# Mutating a minibinder against 4-hydroxybenzoyl-CoA thioesterase

The target is a 4-hydroxybenzoyl-CoA thioesterase from the Terrabacteria group.

Target sequence: MNVTDGHGVVDDANPPFRFRLRTPIEIVDTDLGGIVYYGRYSVLADRGVVAYRRHLGIPALGVDGHYFVVRRMEVDYLSPARFEEAVDVWVRTPEIGRTSHVNEVAINDAETGQPRCRLRVVLVGVAGYEVSRPTRVPEDLAARLRAFEDGTGGG

Starting minibinder: GLTLDMDMDDDGIELELEDSDNDDPNMEIDIKGYLGKLIVQVILTLTYSKDGYNQKITYSFFAPRDEENLKEEIKDDLEEALESFKEKVKKNQ

Backbone model:
């Protein structure tokens, strides 16, 4: 059973990460052998990022004048997850640039911590979903992200 | 060196990536392009398999289709991704 409200927790057991979402592997995520499709890891990661933003009070789609779009995404497939297992989706923001920031995601087995997948996602702020014009990361957003990642905020 | 052949018009995008320095039969390089109304997506899949060691990475790049210097930026990103993958494979063997 998925945690019913999609909230994650602060957990310091896997530094440098401070935030994780525990979520089960559902049958829709898997092939006939019960192995997670490669493409579903990015979906699991997105669930974690949404929970991470919710925890920090950051709108999932962005703020007025700064909407998040994926620019680059690297996905490293380490070991397969299976139906009826659960994973911890660890999320952090290791870098914040002028118009971009990076989410790093580690998807690990919830029971053993075995690495399943690692993602690095570069997000660019734009002014409106259908207009591709980079906008500056808002100062309060950047400060909130940095404070959380430094361990001084956002608990 | 790395050569990217990219042909993009109103109807679609075709990509071919050749690495003249890559003669390793255990390395597979696959590249695909998708052209939306406003966005170009490029997906590079790198796979290495030898003696029970297996490594797979996908790299995705998204940009507005009218972005200045798009082909050059894609090539730079793909070069960085390929070099990073080669180092990872070398390190983990």
């Amino acid at each position: 059973m998925n945690v019913t409200d999609g909230h994650g927790v602060v957990d310091d057991a896997n530094p440098p990460f401070r935030f994780r979402l525990r979520t089960p592997i559902e049958i829709v995520d898997t092939d006939l052998g019960g192995i997670v499709y490669y493409g579903r890891y990015s979906v699991l990661a997105d669930r974690g990022v949404v929970a991470y933003r919710r925890h920090l009070g950051i709108p999932a789609l962005g703020v007025d004048g700064h909407y998040f779009v994926v620019r680059r995404m690297e996905v490293d497939y380490l070991s397969p997850a299976r139906f009826e297992e659960a994973v911890d989706v660890w999320v952090r923001t290791p870098e914040i640039g002028r118009t971009s920031h990076v989410n790093e995601v580690a998807i690990n087995d919830a029971e053993t911590g075995q690495p399943r997948c690692r993602l690095r996602v570069v997000l660019v702020g734009v002014a409106g979903y259908e207009v591709s014009r980079p906008t500056r990361v808002p100062e309060d957003l950047a400060a909130r992200l940095r404070a959380f990642e430094d361990g001084t905020g956002g608990g | 060196g790395l050569t990217l052949d990219m042909d993009m018009d109103d109807d679609g995008i075709e990509l071919e990536l050749e690495d003249s320095d890559n003669d390793d039969p255990n390395m597979e390089i696959d590249i695909k392009g998708y052209l939306g109304k406003l966005i170009v997506q490029v997906i590079l899949t790198l796979t290495y398999s030898k003696d029970g060691y297996n490594q797979k990475i996908t790299y995705s790049f998204f940009a507005p289709r009218d972005e200045e210097n798009l082909k050059e930026e894609i090539k730079d990103d793909l070069e960085e991704a390929l070099e990073s993958f080669k180092e990872k494979v070398k390190k983990n063997q």

All structures and effects on binding described here are computed predictions, best read as plausible guesses rather than measurements.

## Step 1: p.Lys56Pro and p.Ser60Ile

With p.Lys56Pro and p.Ser60Ile, the binder ranks lower than the starting design. Both positions lie on its fifth strand and keep their contacts, 56 with target Tyr38 and Tyr77, and 60 with target Met73. Elsewhere, binder Gln55 reaches target Leu78, but binder Pro64 leaves target Ser132 and binder Lys88 loses its salt bridge to target Asp76. Proline generally fits strands poorly, which makes it a suspect.

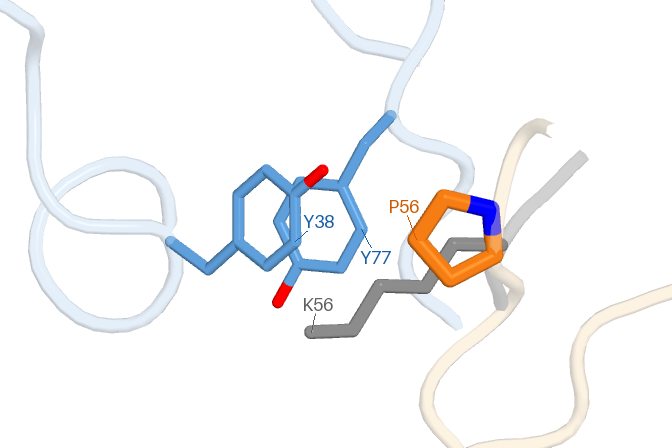
The p.Lys56Pro site beside target Tyr38 and Tyr77, with the old side chain gray, the new one orange and target residues blue. The close-ups each come from a single predicted structure, whose polar contacts are dashed; the discussion ignores those that don't recur across predictions.

## Step 2: p.Tyr59Phe and p.Glu73Pro

The calculation disfavors p.Tyr59Phe combined with p.Glu73Pro. On the strand, Phe59 rests against target Glu74 just as tyrosine does. In the binder's first helix, Pro73 gives up the glutamate's salt bridge to target Arg71 and finds no lasting replacement. Proline may also distort the helix, though neither mutation is tested alone.

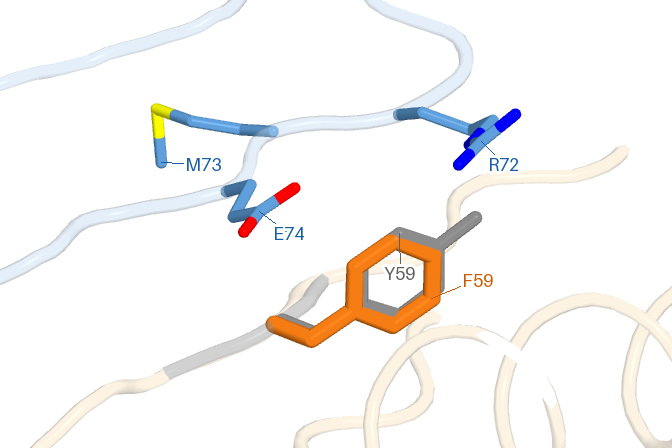
The p.Tyr59Phe site with target Arg72, Met73 and Glu74.

## Step 3: p.Phe61Gln and p.Glu73Leu

Together, p.Phe61Gln and p.Glu73Leu are predicted to bind far worse. In the starting design, the Phe61 ring lies against target Arg71 and Arg72, and binder Glu73 pairs with Arg71. The mutant cannot be placed reliably on the target, so its contacts are unknown. Removing a nonpolar surface and a complementary charge from beside these arginines may be too much at once.

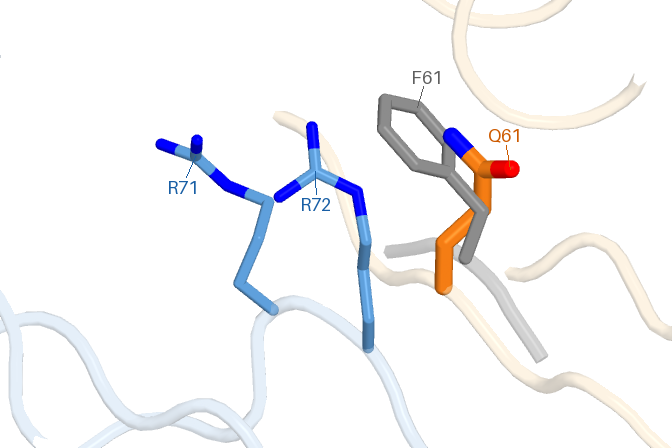
The p.Phe61Gln site with target Arg71 and Arg72.

## Step 4: p.Ala63Asp and p.Glu73Gln

Introducing p.Ala63Asp and p.Glu73Gln lowers the ranking. On the strand, Ala63 only grazes target Arg71, and Asp63 only grazes target Ser132, while neutral Gln73 cannot keep the salt bridge to Arg71. The binder shifts: its Gln55 gains contacts with target Glu74 and Asp76, but its Lys56 loses target Tyr38 and the backbone hydrogen bond to target Tyr77. Loosened strand pairing could explain the decline.

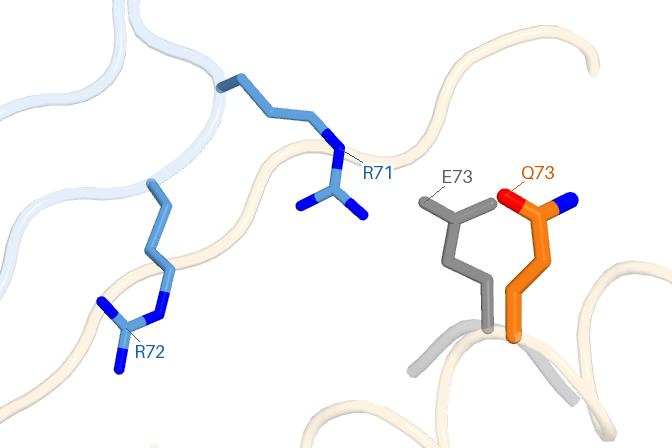
The p.Glu73Gln site with target Arg71 and Arg72.

## Step 5: p.Thr58Val and p.Phe62Met

The strand mutations p.Thr58Val and p.Phe62Met are strongly disfavored. Valine has threonine's shape but no hydroxyl, so the hydrogen bond to target Tyr77 disappears. Met62 lacks the ring's contacts with target Val70 and Arg71, and binder Ser60 no longer nestles against target Met73. The backbone hydrogen bonds survive, which points to the side-chain losses as the cause. The starting design remains the best design so far.

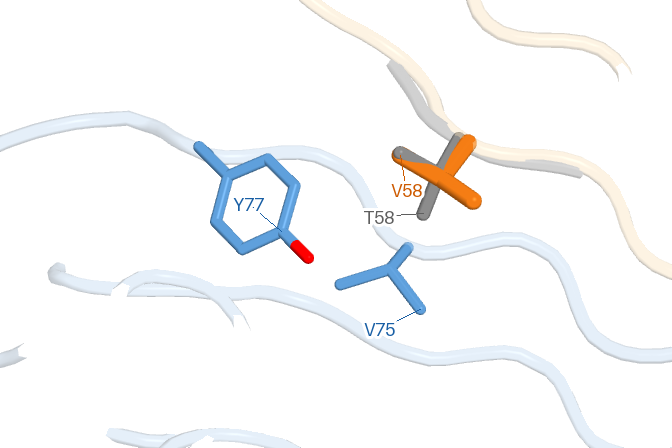
The p.Thr58Val site with target Val75 and Tyr77.

## Step 6: p.Ser60Ile

On its own, p.Ser60Ile is predicted to bind better, and it is carried forward. Like serine, isoleucine touches target Met73 and bonds to its backbone, but a branched, nonpolar side chain probably suits both the strand and the methionine better. The gain comes even though binder Glu73 loses its salt bridge to target Arg71, so that pairing appears dispensable. The result also implicates Pro56 in step 1.

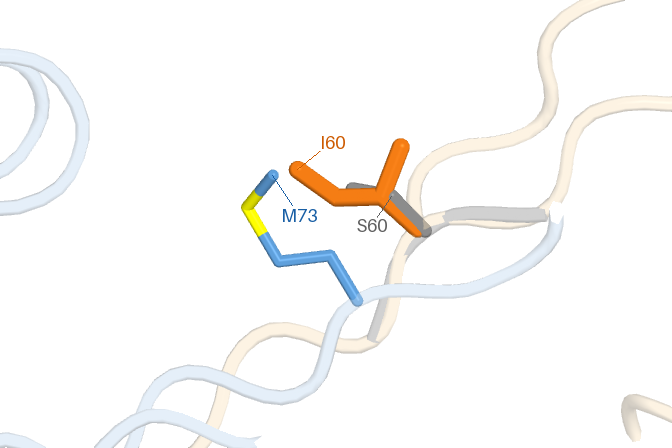
The p.Ser60Ile site with target Met73.

## Step 7: p.Ile57Thr and p.Thr58Ser

Adding p.Ile57Thr and p.Thr58Ser ranks higher, and the best design so far now includes both. Ile57 lies against target Glu74 and Asp76, whereas Thr57 hydrogen-bonds to Asp76, a plausibly better match for an acidic surface. Ser58 keeps the backbone bond to target Val75 and the hydrogen bond to target Tyr77. Binder Gln55 loses its own bond to Asp76, while binder Phe62 gains contact with target Met73. The credit belongs to the pair.

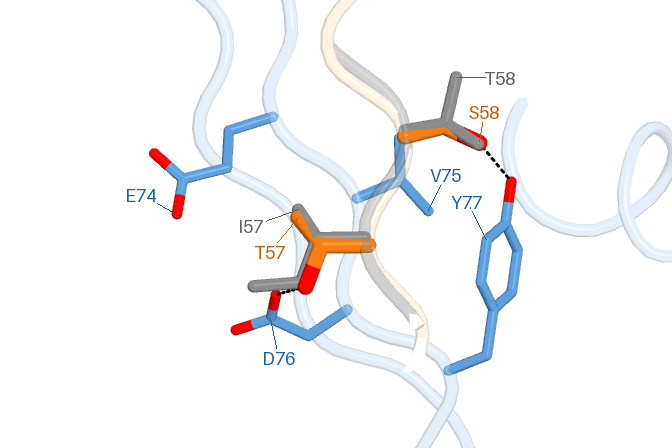
The p.Ile57Thr and p.Thr58Ser sites with target Glu74, Val75, Asp76 and Tyr77.

## Step 8: p.Glu80Arg

The ranking hardly moves with p.Glu80Arg, and the mutation is not kept. In the binder's helix, Glu80 forms a salt bridge with target Arg72, and arginine puts a like charge there instead. The contacts do not explain why this is tolerated, though long side chains open to water can often avoid one another.

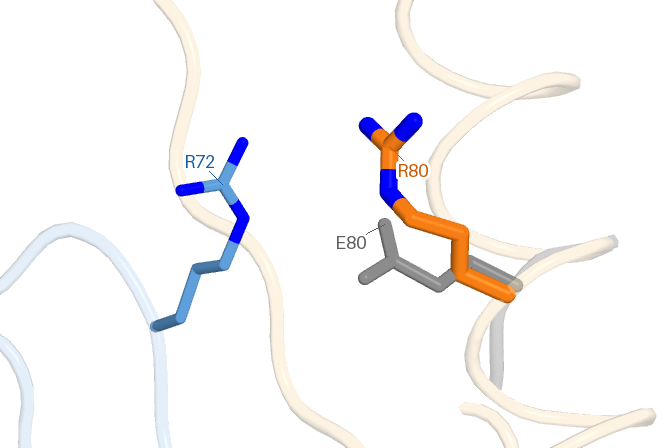
The p.Glu80Arg site with target Arg72.

## Step 9: p.Ser58Thr and p.Lys88Arg

Combining p.Ser58Thr with p.Lys88Arg gives worse predicted binding. Thr58 keeps serine's contacts with target Val75 and Tyr77, and on the helix Arg88 keeps lysine's salt bridges to target Glu74 and Asp76. What disappears is the contact between binder Phe62 and target Met73, which arrived in step 7. This hints that serine lets the strand settle more closely, but arginine could equally be responsible.

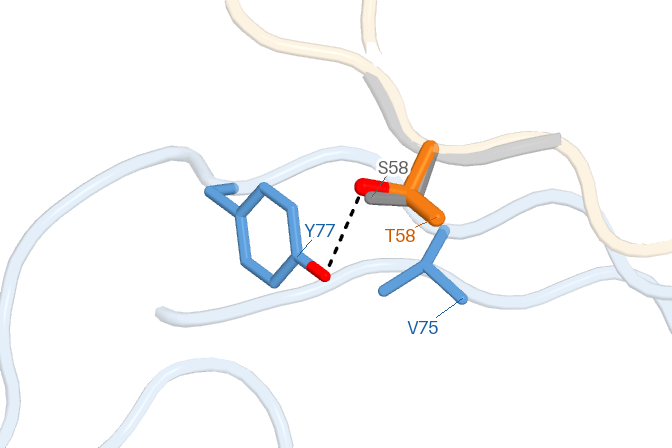
The p.Ser58Thr site with target Val75 and Tyr77.

## Step 10: p.Tyr59Arg

The single mutation p.Tyr59Arg ranks below the best design so far. Where tyrosine leans on target Glu74, arginine forms a salt bridge with it, but also comes close to the positive target Arg72. Binder Phe61 moves from Arg72 to target Arg71, and the salt bridges from binder Glu80 to Arg72 and binder Lys88 to Glu74 break. The new charge seems to disrupt more than it contributes.

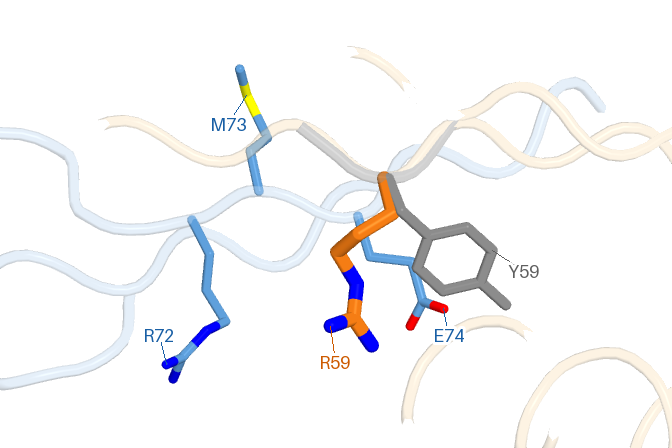
The p.Tyr59Arg site with target Arg72, Met73 and Glu74.

## Step 11: p.Phe61Leu

Predicted binding is essentially unchanged by p.Phe61Leu, so phenylalanine stays. Leucine lies against target Arg72 as the ring does. Arginine has a hydrocarbon stem beneath its charged tip, and a nonpolar partner here apparently need not be aromatic.

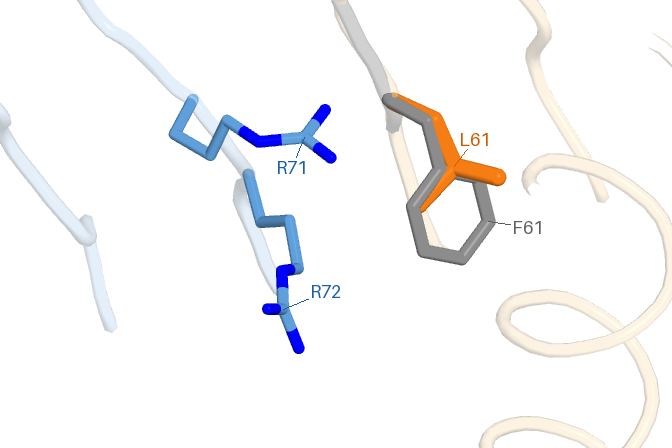
The p.Phe61Leu site with target Arg71 and Arg72.

## Step 12: p.Lys56Gln and p.Ile60Leu

The calculation is indifferent to p.Lys56Gln with p.Ile60Leu, and neither is adopted. Gln56 preserves lysine's contacts with target Tyr38 and Tyr77 and adds a hydrogen bond to Tyr38. Leu60 holds target Met73 much as isoleucine does, although binder Phe62 loses touch with that methionine. Either both substitutions are neutral or their effects cancel.

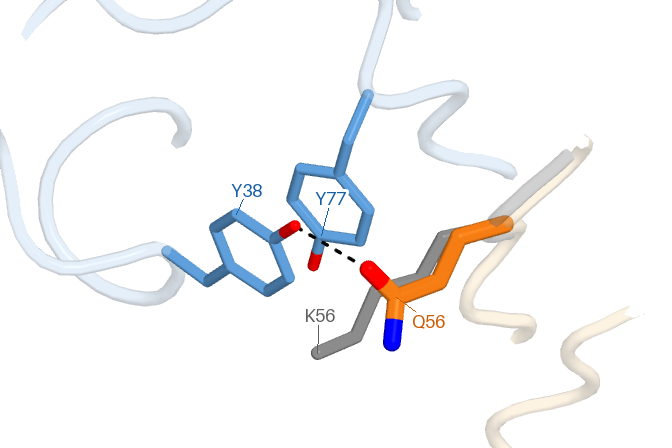
The p.Lys56Gln site with target Tyr38 and Tyr77.

## Step 13: p.Ser58Phe and p.Phe62Tyr

A design carrying p.Ser58Phe and p.Phe62Tyr ranks far lower. Phe58 abandons target Val75 and Tyr77 for Glu74, while Tyr62 loses target Val70, Met73 and the backbone bond to Arg71, which it now only brushes. The binder slides, and its Gln55 takes over the place of Lys56 at target Tyr38 and Tyr77. A ring at 58 may be too bulky for the original strand alignment, though Tyr62 could contribute.

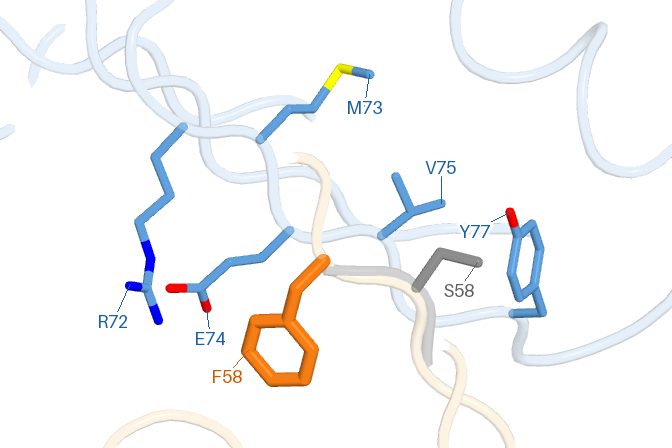
The p.Ser58Phe site with target Arg72, Met73, Glu74, Val75 and Tyr77.

## Step 14: p.Phe62Lys

With p.Phe62Lys, the design ranks about level, and the mutation is set aside. Lysine loses the ring's contacts with target Val70, Arg71 and Met73 but retains the backbone hydrogen bond to Arg71. The backbone therefore seems to matter more here than the side chain. That shifts suspicion in step 5 toward Val58, although the surrounding sequence has since changed.

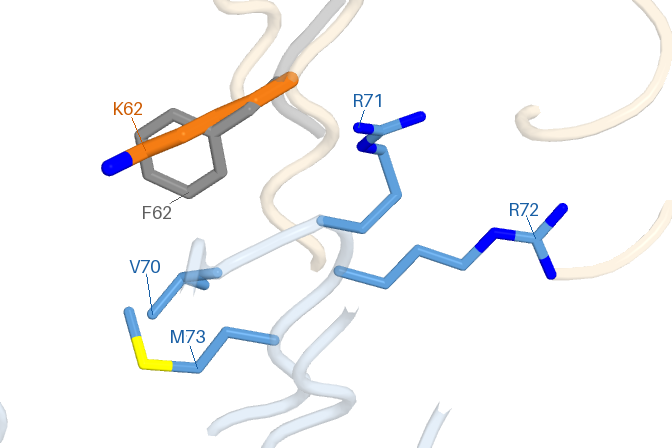
The p.Phe62Lys site with target Val70, Arg71, Arg72 and Met73.

## Step 15: p.Phe62Leu and p.Lys88Leu

The pairing of p.Phe62Leu and p.Lys88Leu is disfavored. Leu62 keeps target Val70 and the backbone bond to target Arg71, but loses the ring's other contacts. Leu88 cannot form lysine's salt bridges to target Glu74 and Asp76, and only skims the latter. Since position 62 tolerates even lysine, the missing charge at 88 is the likelier cause.

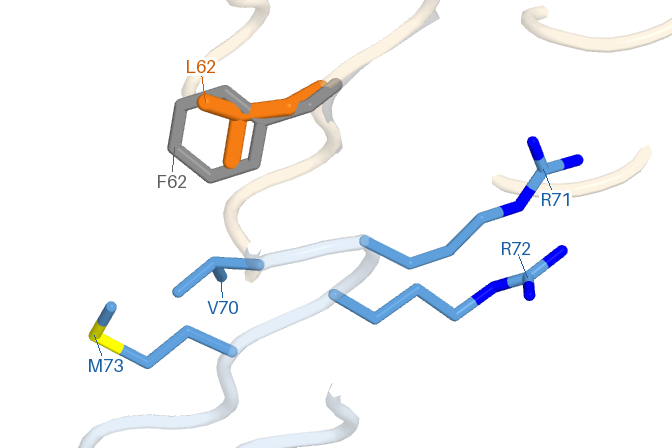
The p.Phe62Leu site with target Val70, Arg71, Arg72 and Met73.

## Step 16: p.Phe62Arg

The mutation p.Phe62Arg is predicted to bind about as well as the best design so far, which stays in place. Arginine no longer reaches target Met73, but it touches target Val70, keeps the backbone pairing with target Arg71 and adds a further hydrogen bond to that residue. Again, intact strand pairing appears to be enough.

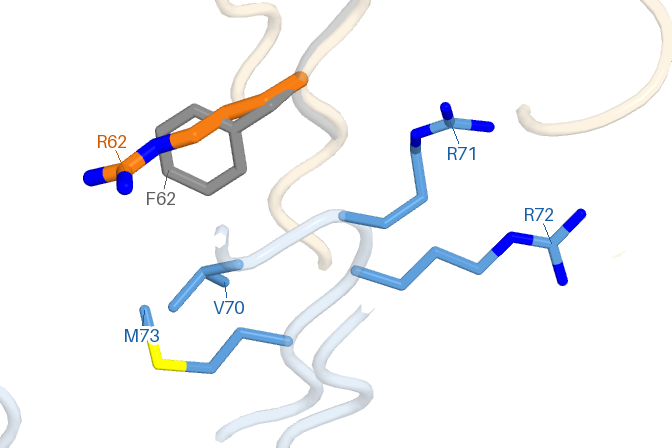
The p.Phe62Arg site with target Val70, Arg71, Arg72 and Met73.

## Step 17: p.Tyr59Leu and p.Phe61Tyr

Applying p.Tyr59Leu and p.Phe61Tyr makes predicted binding much worse. Leu59 still meets target Glu74, but Tyr61 trades phenylalanine's close fit against target Arg72 for glancing contact with Arg71 and Arg72. A new salt bridge from Glu67, in a binder loop, to Arg71 does not compensate. The added hydroxyl may fit poorly, or the ring at 59 may be needed; this step cannot separate the two.

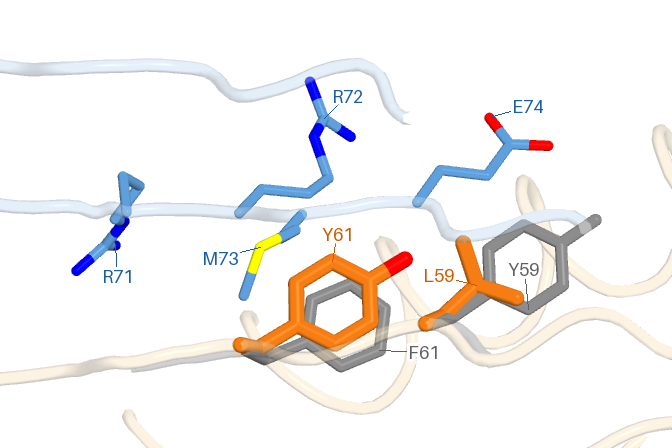
The p.Tyr59Leu and p.Phe61Tyr sites with target Arg71, Arg72, Met73 and Glu74.

## Step 18: p.Phe62Ile and p.Pro64Ile

Making p.Phe62Ile and p.Pro64Ile leaves the ranking about where it is, and neither is retained. Ile62 loses target Met73 but keeps target Val70 and the backbone bond to target Arg71. At the end of the strand, Ile64 gives up proline's contact with target Ser132, suggesting that this peripheral contact contributes little.

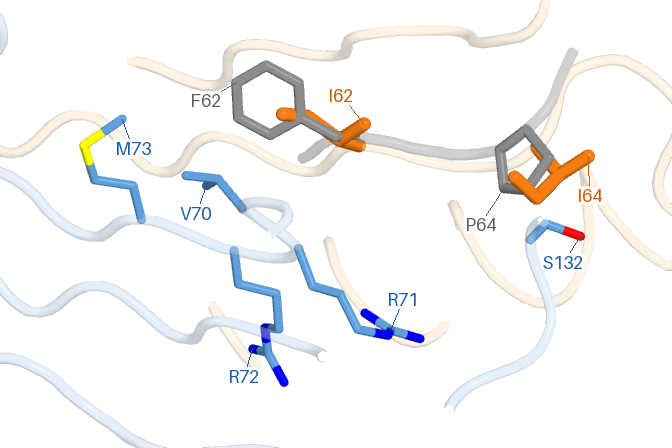
The p.Phe62Ile and p.Pro64Ile sites with target Val70, Arg71, Arg72, Met73 and Ser132.

## The resulting design

The best design overall comes from step 7 and carries p.Ile57Thr, p.Thr58Ser and p.Ser60Ile. It ranks far higher than the starting design, and its interface is predicted with confidence.

Final sequence: GLTLDMDMDDDGIELELEDSDNDDPNMEIDIKGYLGKLIVQVILTLTYSKDGYNQKTSYIFFAPRDEENLKEEIKDDLEEALESFKEKVKKNQ

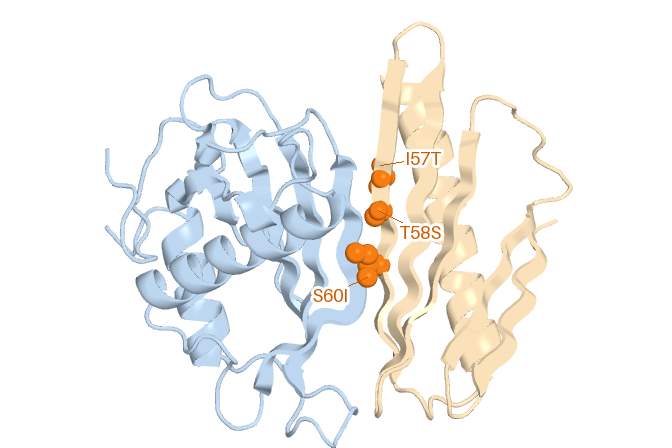
The whole final complex, with the target pale blue, the binder pale orange and the side chains that differ from the start as orange spheres.

## What this target wants from a binder

The predictions favor a binder strand paired with the target strand running from Val70 to Tyr77. Backbone hydrogen bonds join binder positions 56, 58, 60 and 62 to target Tyr77, Val75, Met73 and Arg71, respectively.

Along this strand, the clearest preference is for a nonpolar side chain at 60 against target Met73, namely isoleucine or perhaps leucine. Small hydroxyl-bearing residues are favored as a pair at 57 and 58, where they bond to target Asp76 and Tyr77. Position 59 fares best with tyrosine against target Glu74, and 61 with phenylalanine or leucine against target Arg72. On the helix, lysine at 88 is the preferred partner for target Glu74 and Asp76.

There is more freedom at binder positions 62 and 80, and probably at 64, while 56 appears to accept glutamine as well as lysine. The calculation argues against arginine at 59 and, on evidence from paired mutations only, against proline at 56 or 73, valine or phenylalanine at 58, glutamine or tyrosine at 61, and leucine at 88. Throughout, the predictions favor keeping the strands aligned and the side chains well matched over simply adding another salt bridge.